# Side-chain substitutions in a nanobody directed at an Amycolatopsis monooxygenase

The surface covered by the binder combines nonpolar β-strand residues, a helical stretch bearing acidic side chains, and the neighbouring loops. It belongs to an antibiotic biosynthesis monooxygenase from Amycolatopsis, and the binder is a 116-residue nanobody (VHH). All structures here are models, and each gain, loss or preservation of binding is calculated rather than measured.

Target sequence: MTALVMCFELKRPVDESLRIALERWLEVARTVPGFVRFSFDASDTEAIATLVVDDPAVVDAINVAVGTTTWVDDNVGPYLARLPHVVQGEPIVESAAIG

Starting nanobody: QVQLVESGGGLVQPGGRLRLSCAASGFTGLPFFMQWYRQSPGTERELVAAISIRRDLIDYGDSVKGRFTISRDNAKTTVYLEMNSLKPEDTATYYCSAIQNLRQYWGRGTQVTVSS

Predicted structure:
């Protein structure tokens, strides 16, 4: 199980357009075998995307299902102030979902 | 299979110049960012320069601003580093890097040595 984390500095806040794009992406991504969970959390100036998958190859399968490999550049790129920071690791501790 | 292959390193005198190239293959599409990092023995890797796919975000490490220029050729999926006014402290292994699909990929590095 792999956690992929990307930290963004924003030149403008997340708006309705980005929220809708993220929701549409997630609707497709969660259908892919090996998808575990996704979150996108933001302030006015920073955001963190976390994707948890069974293994890194699942990311390639998500791109096939979404139909593009440039989704992040097309949808998130316009909000970025500088180079994002990427972390890859394993989930160590996590809570159960709250219903 | 993703590969990043650096070239253009070598030995150069202080005040000299070099051009590094990094050819990327095996990506499905174009990398979101491409970068150059460097590392001297006993130190951590540090960012030298980064450039986005649209070339609208370009960033440099403080110690290289005004001396180094990053560029990319999206048709060849290649990133370049023009290094001018080289100093002995620029001696390092230079690594190409790319970000795509929430992952960061690394080349094997090319040695740059600035010495008399």
């Amino acid at each position: 199980m792999t956690a992929l984390v990307m930290c963004f500095e924003l030149k403008r806040p997340v708006d309705e357009s980005l929220r809708i794009a993220l929701e549409r992406w997630l609707e497709v991504a969660r259908t892919v075998p090996g998808f575990v969970r996704f979150s996108f959390d933001a302030s006015d100036t920073e955001a963190i995307a976390t994707l948890v998958v069974d293994d890194p190859a699942v990311v390639d399968a998500i791109n096939v299902a979404v139909g593009t490999t440039t989704w992040v550049d097309d949808n998130v790129g316009p909000y970025l102030a500088r180079l994002p920071h990427v972390v890859q690791g394993e989930p160590i501790v996590e809570s159960a979902a709250i219903g | 299979q993703v590969q990043l292959v650096e070239s253009g390193g070598g030995l150069v005198q202080p005040g000299g110049r070099l051009r590094l190239s990094c050819a990327a293959s095996g990506f499905t599409g174009l990398p979101f960012f491409m970068q150059w990092y460097r590392q001297s023995p006993g130190t951590e890797r540090e960012l030298v320069a980064a450039i986005s796919i649209r070339r609208d975000l370009i960033d440099y490490g403080d110690s290289v601003k005004g001396r180094f220029t990053i560029s990319r050729d999206n048709a060849k999926t290649t990133v370049y580093l023009e290094m001018n006014s080289l100093k002995p402290e620029d001696t390092a292994t230079y690594y190409c890097s790319a970000i795509q699909n929430l992952r960061q990929y690394w080349g094997r590095g090319t040695q740059v040595t600035v010495s008399s």

Residues are numbered sequentially along each chain, not by an antibody scheme. At the start, the binder's CDR1 lies against target V72, D73 and the loop around L83. CDR2 meets target D73, D74 and L80 to L83, while CDR3 reaches strand residues L4, M6, L51 and V86. Each mutant is built on the running best and compared with it.

## 1. Position 57

The first substitution is L to M at position 57 in CDR2, where leucine rests against target L80, A81 and R82. Computed binding goes down.

Methionine keeps L80 and R82 but loses A81, and binder N101 parts from target V59. A flexible, unbranched chain may fit this loop less well than leucine does.

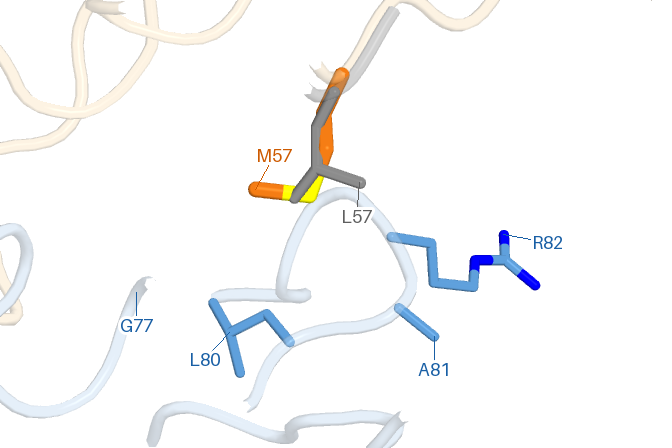
L to M at position 57 is shown near target G77, L80, A81 and R82, with the old side chain gray, the new one orange and target residues blue. The close-ups each come from a single predicted structure, whose polar contacts are dashed; the description keeps to bonds found in a majority of the models.

## 2. Position 32

This mutant changes F to P at position 32 in CDR1, whose ring touches target V72, D73, G77 and L80. The calculation disfavors it.

Proline retains only D73, and the nanobody shifts. Binder R55 gains a salt bridge to target D73, but binder Q35 and L47 leave target L83. Proline's short reach and constrained backbone probably unsettle the fit.

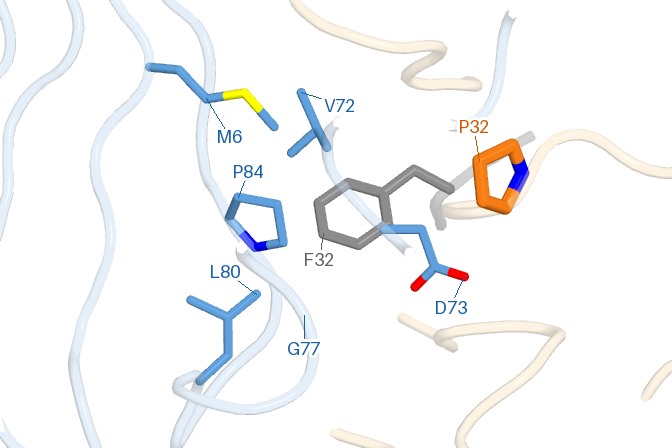
F to P at position 32 is shown with target M6, V72, D73, G77, L80 and P84.

## 3. Position 102

In CDR3, L changes to F at position 102. The leucine sits among target strand residues L4, M6 and L51. The substitution is predicted to boost binding and is carried forward.

Phenylalanine keeps those partners and adds A49, while binder F32 now reaches target M6. The larger ring plausibly fills a hydrophobic pocket that leucine leaves partly empty.

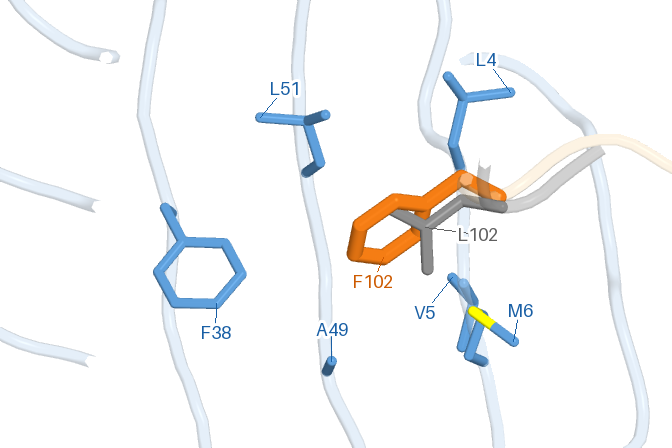
L to F at position 102 is shown among target L4, M6, F38, A49 and L51.

## 4. Position 58

Next is I to T at position 58, a CDR2 residue without a lasting target contact. Computed binding goes up, and this mutant becomes the running best.

Threonine makes no stable contact either. However, binder R55 gains a salt bridge and a backbone hydrogen bond to target D73 and touches G77, as binder I53 leaves D73. The benefit is presumably indirect, perhaps through the way CDR2 sits.

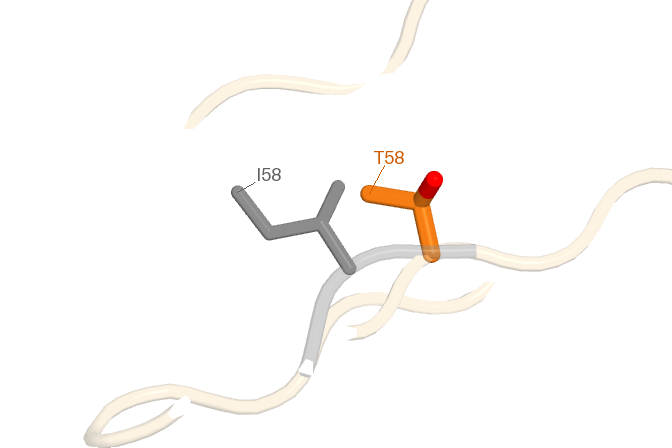
I to T at position 58 is shown, with no target residue close enough to be drawn.

## 5. Positions 32, 34, 57 and 100

This mutant combines F to W at position 32, M to V at position 34, L to M at position 57 and Q to K at position 100. In the running best, F32 spans target M6, V72, D73, G77, L80 and P84. Binder L57 touches target A81, Q100 touches T69, and M34 has no regular partner. The set is predicted to diminish binding sharply.

W32 trades target G77 for F8 and hydrogen-bonds to D73. M57 moves to target R82 and L83, K100 stays on T69, and V34 remains uninvolved. The contacts do not explain so large a drop. M57 is disfavored alone and may contribute.

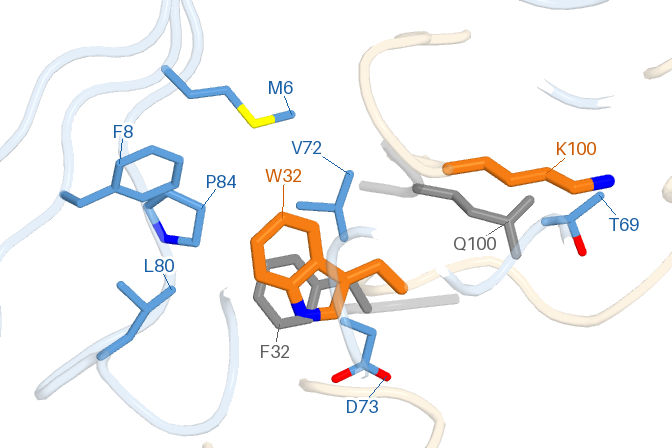
F to W at position 32 and Q to K at position 100 are shown with target M6, F8, T69, V72, D73, L80 and P84.

## 6. Position 30

Here L becomes R at position 30 in CDR1, where leucine only grazes target T70. Computed binding goes down.

The arginine finds no consistent partner, and binder R55 loses its hold on target D73 and G77. In this setting the added charge seems to disturb an existing salt bridge without supplying another.

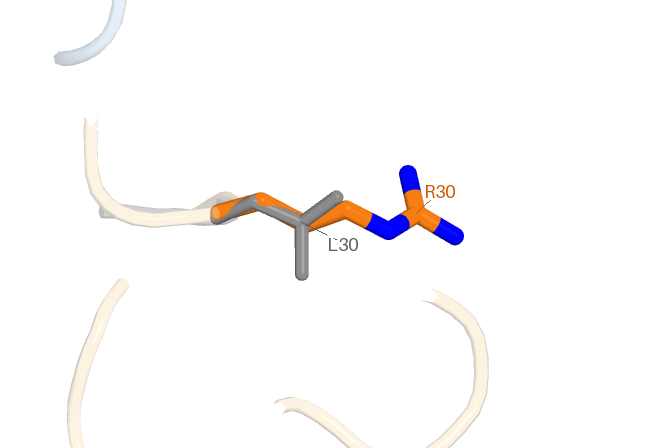
L to R at position 30 is shown, with no target residue near enough to appear.

## 7. Positions 58, 101, 102 and 104

The substitutions are T to I at position 58, N to D at position 101, F to L at position 102 and Q to E at position 104. Binder T58 has no stable contact, and N101 hydrogen-bonds to target N63 and the backbone of T69, W71 and V72. F102 occupies the strand pocket, now including target F38 and V72, while Q104 touches V86. The calculation disfavors the combination.

L102 reaches only target M6 and L51. D101 keeps the N63 bond and touches V59 but lacks the backbone bonds. E104 stays on V86, and I58 stays clear of the target. Undoing two favored substitutions could account for the decline, so D101 and E104 cannot be judged separately.

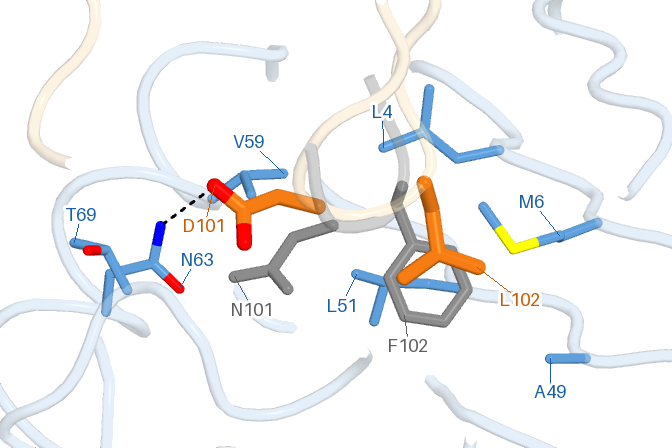
F to L at position 102 and N to D at position 101 are shown with target L4, M6, L51, V59, N63 and T69.

## 8. Positions 35, 54, 57 and 102

This mutant carries Q to F at position 35, R to H at position 54, L to Y at position 57 and F to W at position 102. Binder Q35 touches target L83, R54 forms salt bridges with D73 and D74, L57 meets A81, and F102 sits in the pocket. Computed binding falls steeply.

The nanobody cannot be placed reliably, so no new contacts can be read. Crowding by larger rings and loss of the arginine's charge are possible causes, but neither is isolated.

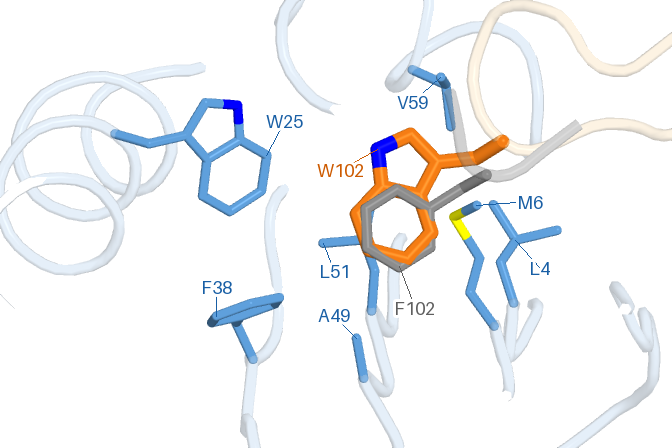
F to W at position 102 is shown with target L4, M6, W25, F38, A49, L51 and V59.

## 9. Position 99

In CDR3, I changes to F at position 99, where isoleucine contacts target strand residue V86. The substitution is predicted to diminish binding.

The ring keeps V86 and reaches M6, while binder Q104 loses V86 and binder Q100 and N101 gain contacts with target T69. Extra bulk may displace the loop, although the contacts give no clear reason.

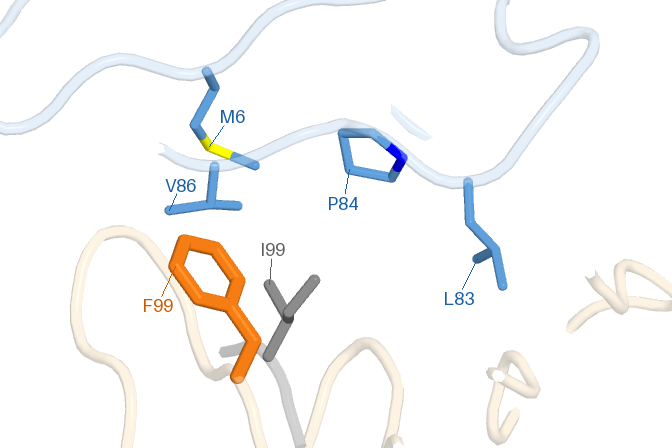
F replacing I at position 99 is shown with target M6, L83, P84 and V86.

## 10. Positions 32, 54, 59 and 99

This set comprises F to Y at position 32, R to Q at position 54, D to N at position 59 and I to H at position 99. Binder F32 lies across the patch from target M6 to P84, and I99 touches V86. Binder R54 pairs with target D73 and D74, and D59 with R82. The calculation strongly disfavors the mutant.

Q54 and N59 offer hydrogen bonds, to target D73 and the L83 backbone respectively, in place of salt bridges. Y32 loses G77 and L80, and H99 keeps V86. Neutralizing the charge pairs is a likely cost, though its share is unknown.

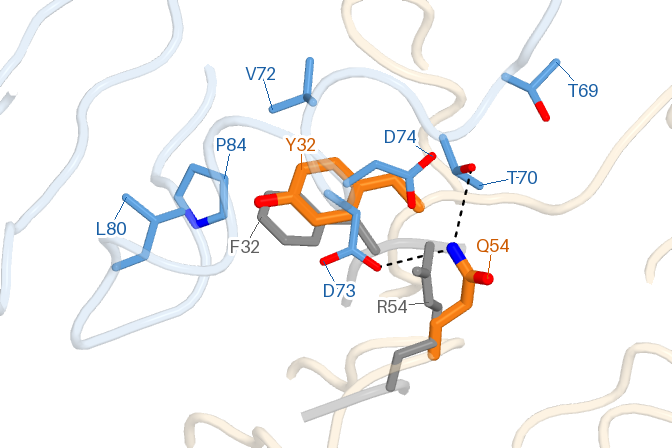
F to Y at position 32 and R to Q at position 54 are shown with target V72, D73, D74, L80 and P84.

## 11. Position 35

The substitution is Q to L at position 35, at the end of CDR1, where glutamine touches target L83. Computed binding is essentially unchanged, and the running best is retained.

Leucine has no persistent target contact, which suggests that the glutamine's contact with L83 contributes little.

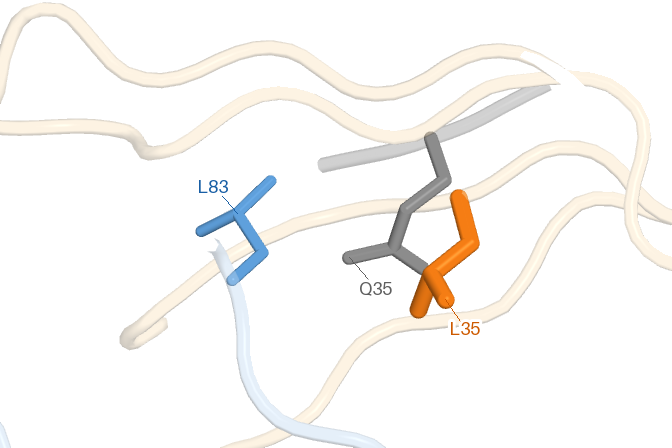
Q to L at position 35 is shown beside target L83.

## 12. Position 33

Here F becomes K at position 33 in CDR1. The ring lies against target L83 and P84. Computed binding goes down.

Lysine keeps L83 and hydrogen-bonds to the P84 backbone, while binder F32 loses target M6. That bond probably cannot compensate for removing a broad nonpolar face from a hydrophobic patch.

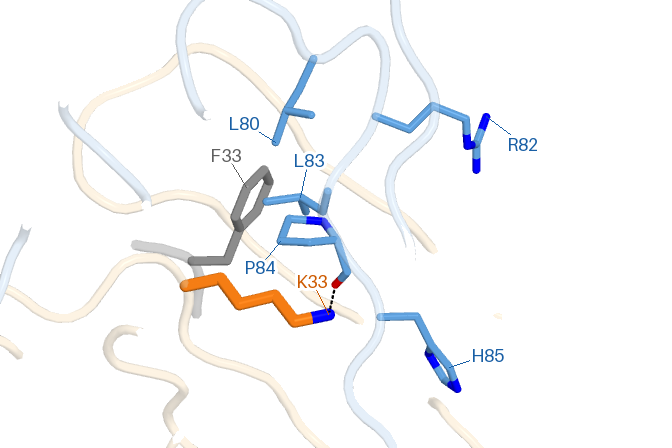
F to K at position 33 is shown with target L80, R82, L83, P84 and H85.

## 13. Position 32

This mutant changes F to L at position 32, where the ring contacts target M6, V72, D73, G77, L80 and P84. Predicted binding stays about level, and the substitution is not carried forward.

Leucine retains D73, L80 and P84. An aromatic ring therefore seems dispensable, and proline's penalty more likely reflects its backbone constraint or its failure to reach L80.

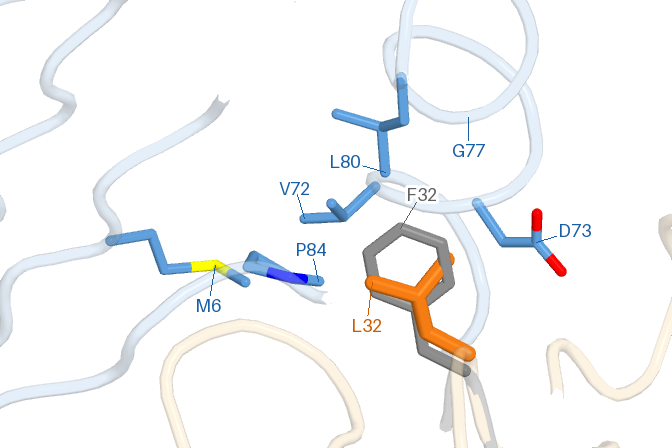
F to L at position 32 is shown with target M6, V72, D73, G77, L80 and P84.

## 14. Positions 33, 57, 59 and 102

The substitutions are F to M at position 33, L to M at position 57, D to P at position 59 and F to L at position 102. Binder F33 covers target L83 and P84, L57 touches A81, D59 pairs with R82, and F102 fills the pocket. Together they are predicted to diminish binding greatly.

M33 keeps its partners, and M57 meets target R82 and L83. P59 touches L83 without the salt bridge, while L102 contacts only M6 and L51. Single mutants already argue against M57 and L102, and the lost charge pair may add to their cost.

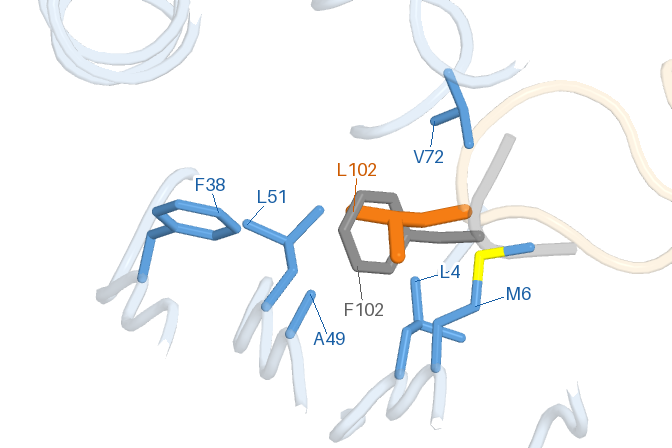
F to L at position 102 is shown with target L4, M6, F38, A49, L51 and V72.

## 15. Position 57

In CDR2, L changes to H at position 57, where leucine touches target A81. The calculation disfavors the substitution.

Histidine hydrogen-bonds to the A81 backbone and contacts R82, so lost contacts do not explain the result. Since methionine also fares worse, leucine's branched, nonpolar shape may be what suits this site.

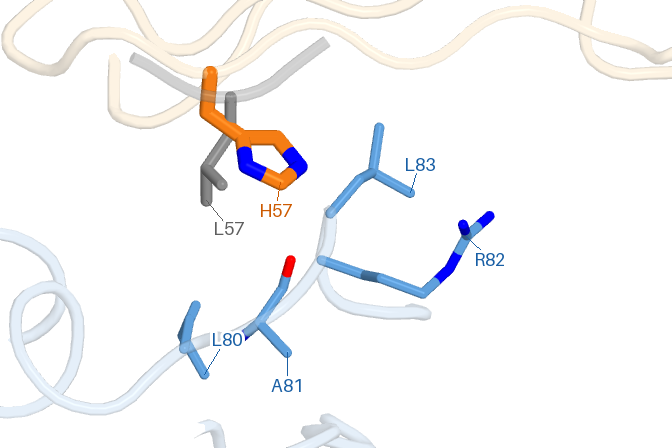
L to H at position 57 is shown with target L80, A81, R82 and L83.

## 16. Positions 28, 30, 31 and 101

This mutant joins T to P at position 28, L to R at position 30 and P to I at position 31, all in CDR1, with N to D at position 101. Binder T28 touches target T69 and bonds to it through its own backbone, while L30 and P31 only brush T70 and D73, respectively. N101 hydrogen-bonds to target N63 and the backbone of T69, W71 and V72. Computed binding goes up, and all four substitutions are kept.

P28 preserves the T69 contacts, and I31 remains marginal. R30 now touches target T70 and forms salt bridges with D73 and D74, while binder R54 gives up its bridge to D73. D101 lies along target T69 to V72, bonding to the backbone of W71 and V72. Because R30 is disfavored alone, relocating the proline may reshape CDR1 so that the arginine reaches the acids. No single substitution can be credited.

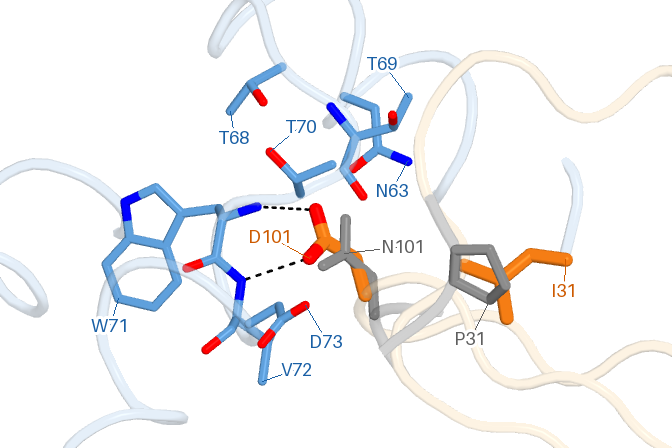
N to D at position 101 and P to I at position 31 are shown with target N63, T69, T70, W71, V72 and D73.

## The final design and the target's preferences

The best design overall is mutant 16, which carries P28, R30, I31, T58, D101 and F102. Its predicted binding is far better than that of the start, and its interface is modelled with confidence.

Final nanobody: QVQLVESGGGLVQPGGRLRLSCAASGFPGRIFFMQWYRQSPGTERELVAAISIRRDLTDYGDSVKGRFTISRDNAKTTVYLEMNSLKPEDTATYYCSAIQDFRQYWGRGTQVTVSS

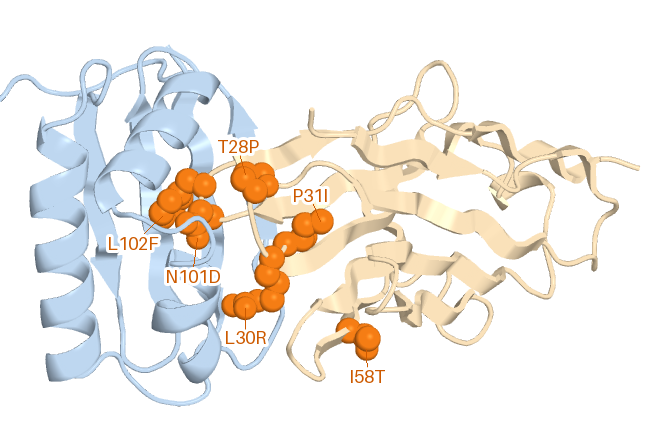
The final complex is shown with the target pale blue, the binder pale orange and side chains that differ from the start as orange spheres.

The predictions favor a hydrophobic core with complementary charges around it. At binder position 102, phenylalanine is preferred to leucine in the pocket lined by target L4, M6, W25, F38, A49, L51, V59 and V72. Position 32 accepts phenylalanine or leucine against target L80 and P84. Phenylalanine at 33 and leucine at 57 suit the loop around target L83, and isoleucine at 99 suits V86. Threonine is favored at 58 despite making no direct contact.

In the final model, binder R30, R54 and R55 engage target D73 and D74, binder D59 pairs with target R82, and binder R103 with target D60. Binder P28 and D101 hold the stretch from target T69 to V72, although P28, R30, I31 and D101 are supported only as a group.

The calculations argue against proline at 32, lysine at 33, methionine or histidine at 57, phenylalanine at 99, and arginine at 30 on its own. Removing the charge at 54 or 59 also looks risky, though this is seen only in combined mutants.